Fitting a nanobody to a helical surface of a dioxygenase

The site on this dioxygenase poses a problem of mixed chemistry. Its helices present histidines and charged side chains right beside leucines and other hydrocarbon groups, so a binder has to cover the greasy parts while leaving the polar ones with partners or water. The binder here is a nanobody of 122 residues. All structures and binding effects below are computed, and would need confirming by experiment.

The target sequence is: MRPIFHLSFPVTNMETAIHFYVSHLGAEVGRQAETFTDILLFGAQITLQNDSGNVTAPMPRSRHFGATIAWDHWERLAHAFKDEAFVVEPAKVSYQGQPIEQGKFMLRDPSSNFIEIKAYRSPSDVLGALADQ

The starting nanobody is: QVQLQESGGGLVQAGGSLRLSCAASGTIISINNMGWYRQAPGKERELVAGILTGRLRTYADSVKGRFTISRDNAKNTVYLQMNSLKPEDTAVYYCAVYERPDEETLLPITYWGQGTQVTVSS

The predicted pose of the binder on its target:
């Protein structure tokens, strides 16, 4: 089995967190226990921790997770999400015309965790072998 | 296209009840993932209640025990029964449906209704 990325973080309310990740990000619910819920998201296992006392708020924007996706998919999502309240950094394209040209937007979940959705115009130039996956 | 029509809002005294309805029409969609949100003046829109995967019900802490979400698949309609209403429940209430419009769409897209006003007087 190839390594599967795993991430864990606290949430303020498990039900609203599950709702956010399933409804807006298409997560699948995995194991559920009194203290946590696993979700499958972006090909990774993410554990939502029922641990509201350890939620970081405000969260620094440099602490985020997310996914890099194909450019055409990024554009469709950027358009679809443009007016949603959970978008905290609007879609922006940077470095136009350069090999590192990128698009990104950032979401905030109900517990102040940040999710960045990103795309590169030329994925091979930035991601190397990861672009082939 | 998906169209959402909310109804059932209005003015009610504290302690009263209202039942909101959200009817989905247009392109046939699964109503497996739906929710009710509210937005009071000067505040962010917040989740009130949801149904995920057709059966998992989720509630905000502020409404748990007072509000009940339900659905009627034959009518493509979701309901929000609101009991023991408080002035703090005053807001515009929005229905939402989450669906991928096609196989190539990576994430669900949210379809919003136009909202219905609920006003709870003391």
């Amino acid at each position: 089995m190839r390594p599967i990325f795993h991430l864990s973080f606290p949430v303020t309310n498990m039900e609203t967190a599950i709702h956010f990740y399933v409804s807006h990000l298409g997560a699948e619910v995995g194991r559920q226990a009194e203290t946590f819920t696993d979700i499958l998201l972006f090909g990774a296992q993410i554990t939502l921790q029922n641990d509201s006392g350890n939620v970081t708020a405000p969260m620094p924007r440099s602490r985020h997770f997310g996914a890099t996706i194909a450019w055409d998919h990024w554009e469709r999502l950027a358009h679809a999400f443009k007016d949603e309240a959970f978008v905290v950094e609007p879609a922006k394209v940077s470095y136009q015309g350069q090999p590192i040209e990128q698009g990104k937007f950032m979401l905030r979940d109900p517990s102040s965790n940040f999710i960045e959705i990103k795309a590169y115009r030329s994925p091979s130039d930035v991601l190397g072998a990861l672009a082939d996956q | 296209q998906v169209q959402l029509q909310e109804s059932g809002g209005g003015l009610v005294q504290a302690g009263g009840s209202l039942r909101l309805s959200c009817a989905a029409s247009g392109t046939i969609i699964s109503i497996n993932n739906m929710g009710w949100y509210r937005q009071a003046p000067g505040k962010e829109r917040e989740l009130v209640a949801g149904i995920l995967t057709g059966r998992l019900r989720t509630y905000a802490d502020s409404v748990k025990g007072r509000f009940t979400i339900s659905r009627d698949n034959a009518k493509n309609t979701v309901y929000l029964q609101m009991n023991s209403l408080k002035p703090e429940d005053t807001a515009v209430y929005y229905c939402a449906v989450y669906e991928r419009p096609d196989e190539e769409t990576l994430l669900p897209i949210t379809y919003w209704g136009q909202g219905t006003q609920v006003t709870v007087s003391s």

Numbering runs sequentially along each chain and follows no antibody scheme. At the outset, the binder's CDR2 and nearby framework lie along the target helix carrying E15, H19 and V22. CDR3 covers the end of that helix, around H24 and L25, and reaches a second helical stretch from H73 to F81. Each variant is made from the current lead and compared with it.

If Y59->H is introduced into CDR2, binding to the target is predicted to improve. Both the tyrosine and the histidine hydrogen-bond to target E15 through the backbone, an interaction that needs no particular side chain, so the contacts do not explain the gain. This variant becomes the current lead.

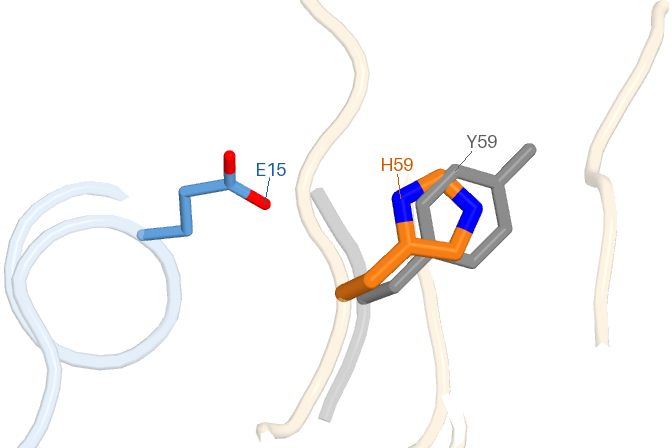
Y59->H near target E15, with the old side chain in gray, the new one in orange and target residues in blue. These views use one predicted model apiece and draw its polar contacts as dashes; the discussion ignores those that don't recur across predictions.

With the current lead as the baseline, I109->D in CDR3 sharply lowers predicted affinity. The isoleucine rests against target A80, whereas the aspartate variant cannot be placed on the target with confidence. An alanine methyl group offers a carboxylate nothing in return for the water it would shed, which probably accounts for the loss. I109 stays.

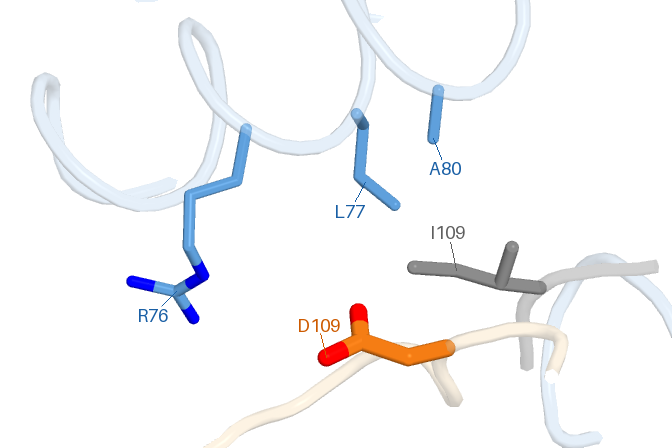
I109->D with target R76, L77 and A80.

Introducing L52->N into CDR2 greatly reduces the modelled affinity. The leucine lies across target I18, H19 and V22, and with asparagine no reliable binding geometry emerges. The two side chains are similar in size, so the likely trouble is a polar amide on a largely hydrocarbon face of the helix. The leucine is kept.

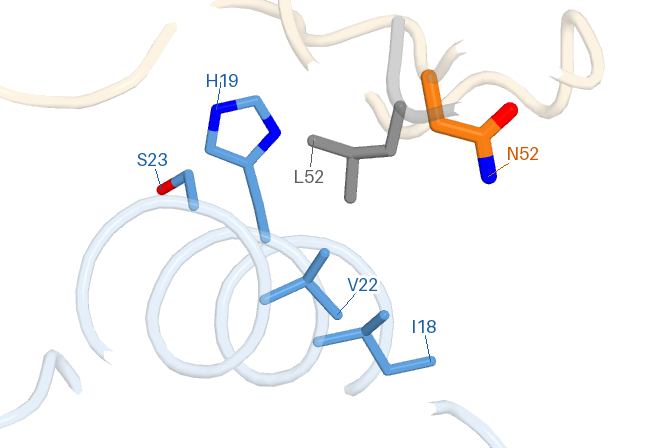
L52->N, with the variant laid onto the earlier design's pose, beside target I18, H19, V22 and S23.

If CDR3 takes the change E104->D, binding is expected to strengthen. The glutamate forms a salt bridge and a backbone hydrogen bond with target R76, while the shorter aspartate only grazes H73 and R76. The contacts therefore give no reason for the improvement, though it suggests that this exact salt bridge is dispensable. D104 joins H59 in the current lead.

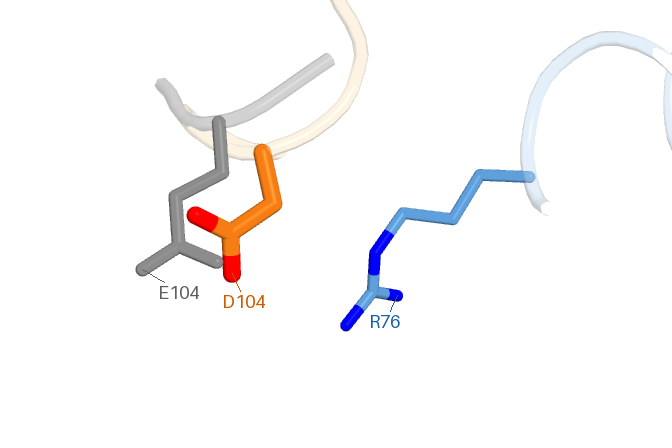
E104->D beside target R76.

Relative to that lead, Y98->H in CDR3 lowers the computed affinity. The tyrosine hydrogen-bonds to target H19 and lies against H19, S23 and H24, but the histidine keeps only the contact with S23. Binder Y37 picks up a hydrogen bond to H19, while binder T110 loses its bond to H24. The smaller ring seems unable to span the same stretch of helix, and Y98 remains.

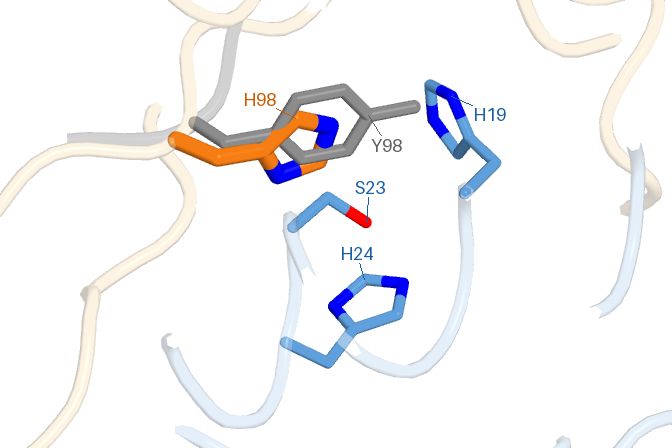
Y98->H with target H19, S23 and H24.

Introducing P108->R into CDR3 causes a large fall in predicted affinity. The proline nestles against target S23, H24, L25 and G26, where the helix gives way to a loop, and the arginine variant has no dependable placement. A long, charged side chain is plausibly a poor substitute for a compact ring that also restrains the binder's backbone. The change is dropped.

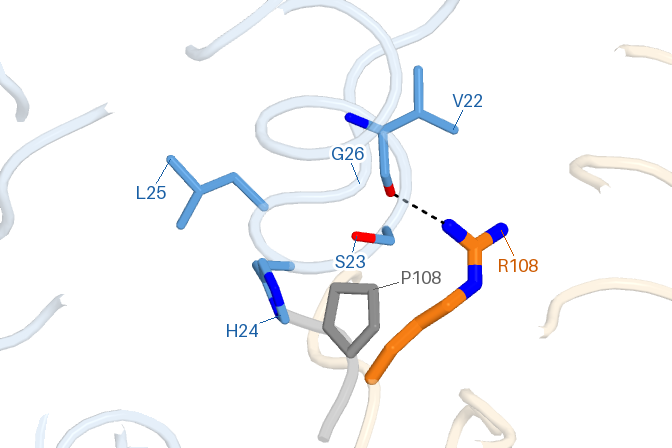
P108->R alongside target V22 through G26.

If T58->I is made in CDR2, binding is predicted to weaken greatly. Isoleucine touches target E15 and H19 just as threonine does, but it has no hydroxyl, and the hydrogen bond to H19 disappears. Further away, binder L106 leaves target H73, and binder T110 and W112 lose their hydrogen bonds to H24 and E84. The threonine may help set the position of the whole nanobody, and it is retained.

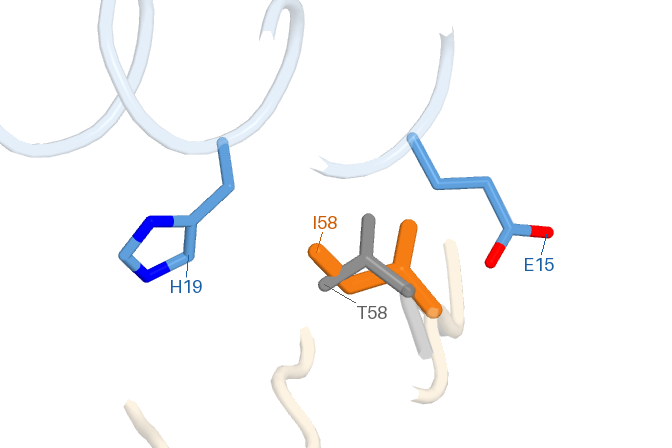
T58->I with target E15 and H19.

Against the current lead, Y98->F lowers modelled affinity by a wide margin. Phenylalanine keeps the ring but lacks the hydroxyl, the natural partner for the hydrogen bond to target H19, and the complex is no longer confidently predicted. Taken with the histidine variant, this suggests that the position needs both the reach of tyrosine and its polar tip. Y98 stays in place.

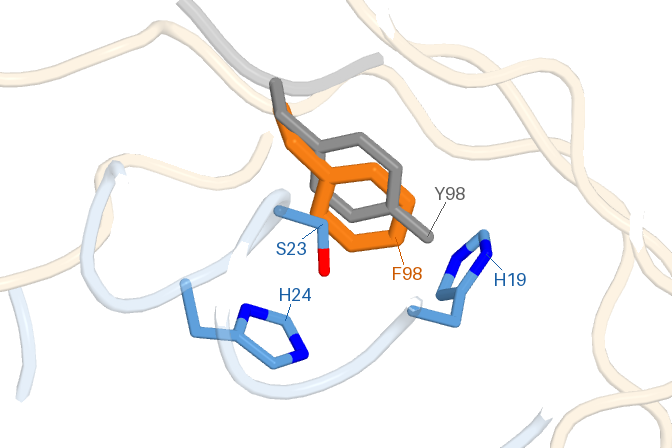
Y98->F, superposed on the earlier design's pose, with target H19, S23 and H24.

Introducing L107->V into CDR3 steeply reduces the expected affinity. Leucine contacts target L25, L77 and F81, and the shorter valine no longer reaches F81. Binder P108 also slips off S23 and L25, and Y98 off H24, while a new contact between binder E44 and target A85 does not compensate. Underfilling this hydrophobic patch appears to loosen the neighbouring packing too, so the valine is set aside.

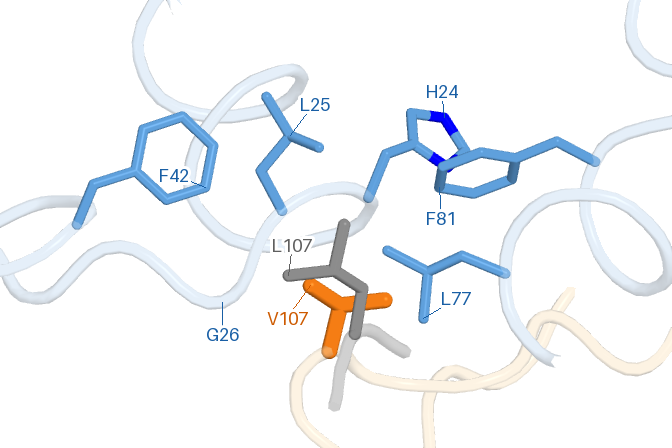
L107->V among target H24, L25, G26, F42, L77 and F81.

If T58->Q is introduced, computed binding becomes much weaker. In place of threonine's packing against target E15 and H19 and its hydrogen bond to H19, there is no trustworthy arrangement to inspect. Glutamine can form hydrogen bonds, but its polar group sits farther from the backbone. Since isoleucine also does badly, the position probably wants a hydrogen-bonding group at short reach. T58 is kept.

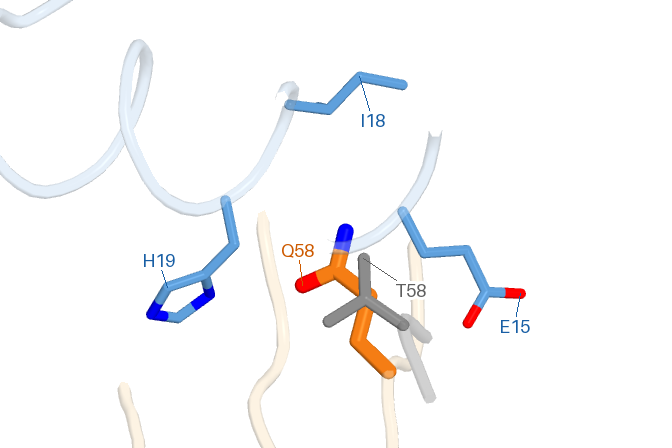
T58->Q with target E15, I18 and H19.

With the same baseline, P108->I lowers predicted affinity. Isoleucine still meets target S23, H24 and L25, but loses G26. Its neighbours suffer as well, with binder L107 coming away from L25 and F81, and I109 from A80. Hydrophobic bulk evidently replaces only part of what proline does, and the rest may be holding the loop in shape. The proline remains.

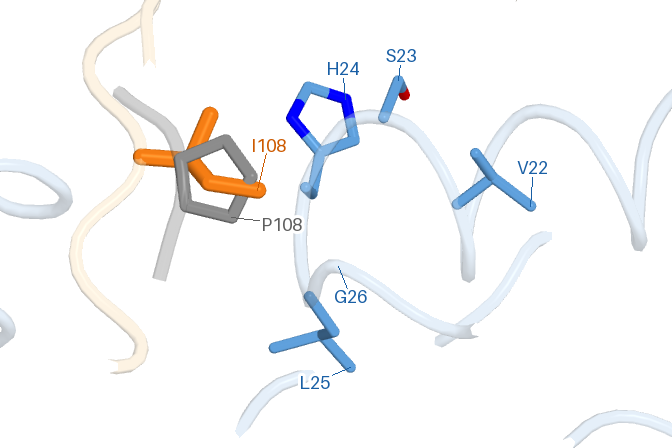
P108->I alongside target V22 through G26.

Introducing P108->A brings a large drop in modelled affinity. Of the proline's partners, alanine retains only target H24. Binder L107 again loses L25 and F81, and L106 gives up H73 while gaining F42. Alanine supplies neither the ring's restraint nor much packing surface, which may be why it fares worse than isoleucine. The current lead is unchanged.

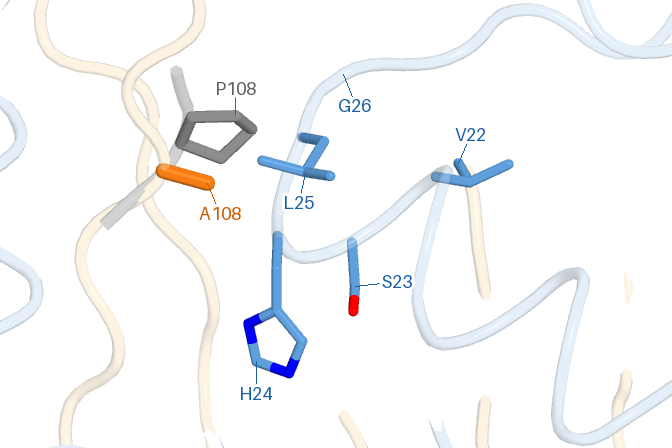
P108->A alongside target V22 through G26.

If N33->P is placed in CDR1, binding is expected to weaken severely. The asparagine has no persistent contact with the target, yet the proline variant yields no convincing complex, so lost contacts cannot be the direct explanation. Proline removes a backbone NH and restricts the chain, and could disturb the structure supporting the binding loops. N33 is retained.

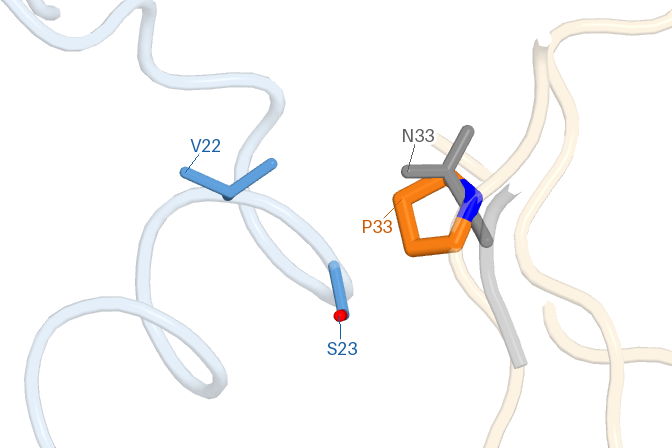
N33->P with target V22 and S23.

Compared with the current lead, L107->F raises predicted affinity. Phenylalanine keeps the leucine's contacts with target L25, L77 and F81, and extends to F42 and to I117 on a strand. The larger ring seems to fill a hydrophobic pocket that leucine only partly occupies, consistent with the loss seen for valine. F107 is carried forward with H59 and D104.

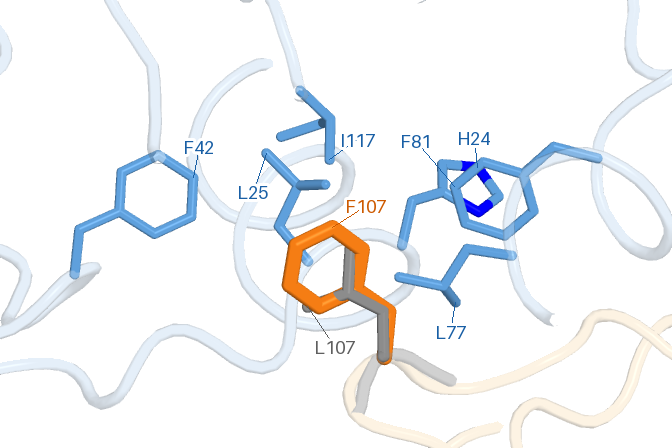
L107->F among target H24, L25, F42, L77, F81 and I117.

Introducing H59->Y, which restores the starting residue, leaves the computed affinity about the same. The backbone hydrogen bond to target E15 persists with either ring. Histidine's earlier advantage does not show now that D104 and F107 are present, so it may depend on context, and the contacts do not say why. The current lead keeps H59.

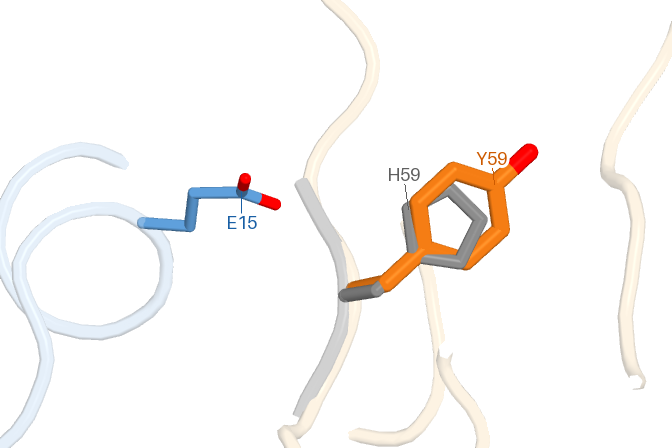
H59->Y near target E15.

If P108->R is made again, now beside F107, binding is predicted to weaken. This time the arginine can be placed: it touches target S23, hydrogen-bonds to the backbone of V22 and makes a main-chain bond with H24, but gives up proline's contacts with L25 and G26. Binder L52 trades target I18 for S23, D104 forms a salt bridge with R76, and T110 gains a backbone hydrogen bond to E84, while L106 loses I69 and H73. The added polar interactions apparently do not repay the lost packing. F107 may soften the penalty, but P108 stays.

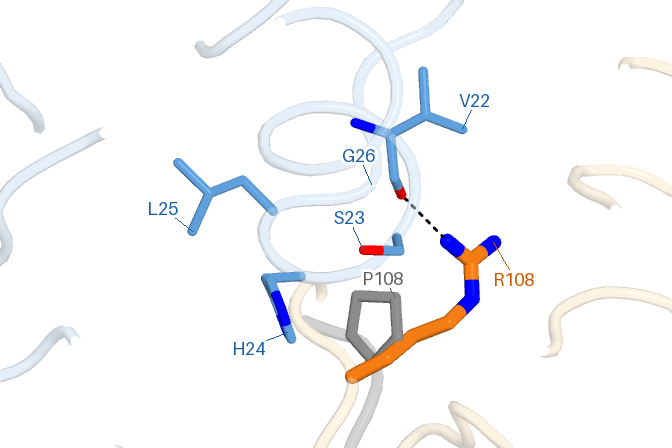
P108->R in the F107 background, alongside target V22 through G26.

The best design overall carries Y59->H, E104->D and L107->F. Its modelled interface is confident, and it is predicted to bind far better than the starting nanobody.

Its sequence is: QVQLQESGGGLVQAGGSLRLSCAASGTIISINNMGWYRQAPGKERELVAGILTGRLRTHADSVKGRFTISRDNAKNTVYLQMNSLKPEDTAVYYCAVYERPDEDTLFPITYWGQGTQVTVSS

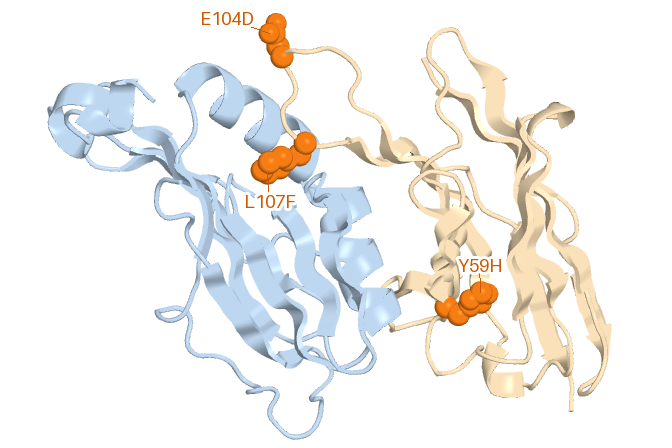
The whole final complex, with the target in pale blue, the binder in pale orange and the side chains that differ from the start as orange spheres.

For this target, the predictions favor a hydrophobic CDR3 anchor with a large aromatic side chain at binder position 107, filling the pocket lined by target L25, F42, L77, F81 and I117. Beside it they favor proline at 108, against the end of the helix, and a nonpolar residue at 109, over target A80 and F81. Around target H19, they favor leucine at 52 for packing, with threonine at 58 and tyrosine at 98 as hydrogen-bond partners of the right reach. Aspartate is preferred to glutamate at 104, and either histidine or tyrosine serves at 59. Binder L47, D61, K64, L106, T110 and W112 also meet the target, though no variant tests them.

The changes to avoid, on these predictions, are shrinking the anchor at 107, replacing the proline at 108, putting polar groups on the hydrophobic contacts at 52 and 109, removing or displacing the hydroxyls at 58 and 98, and placing proline at 33.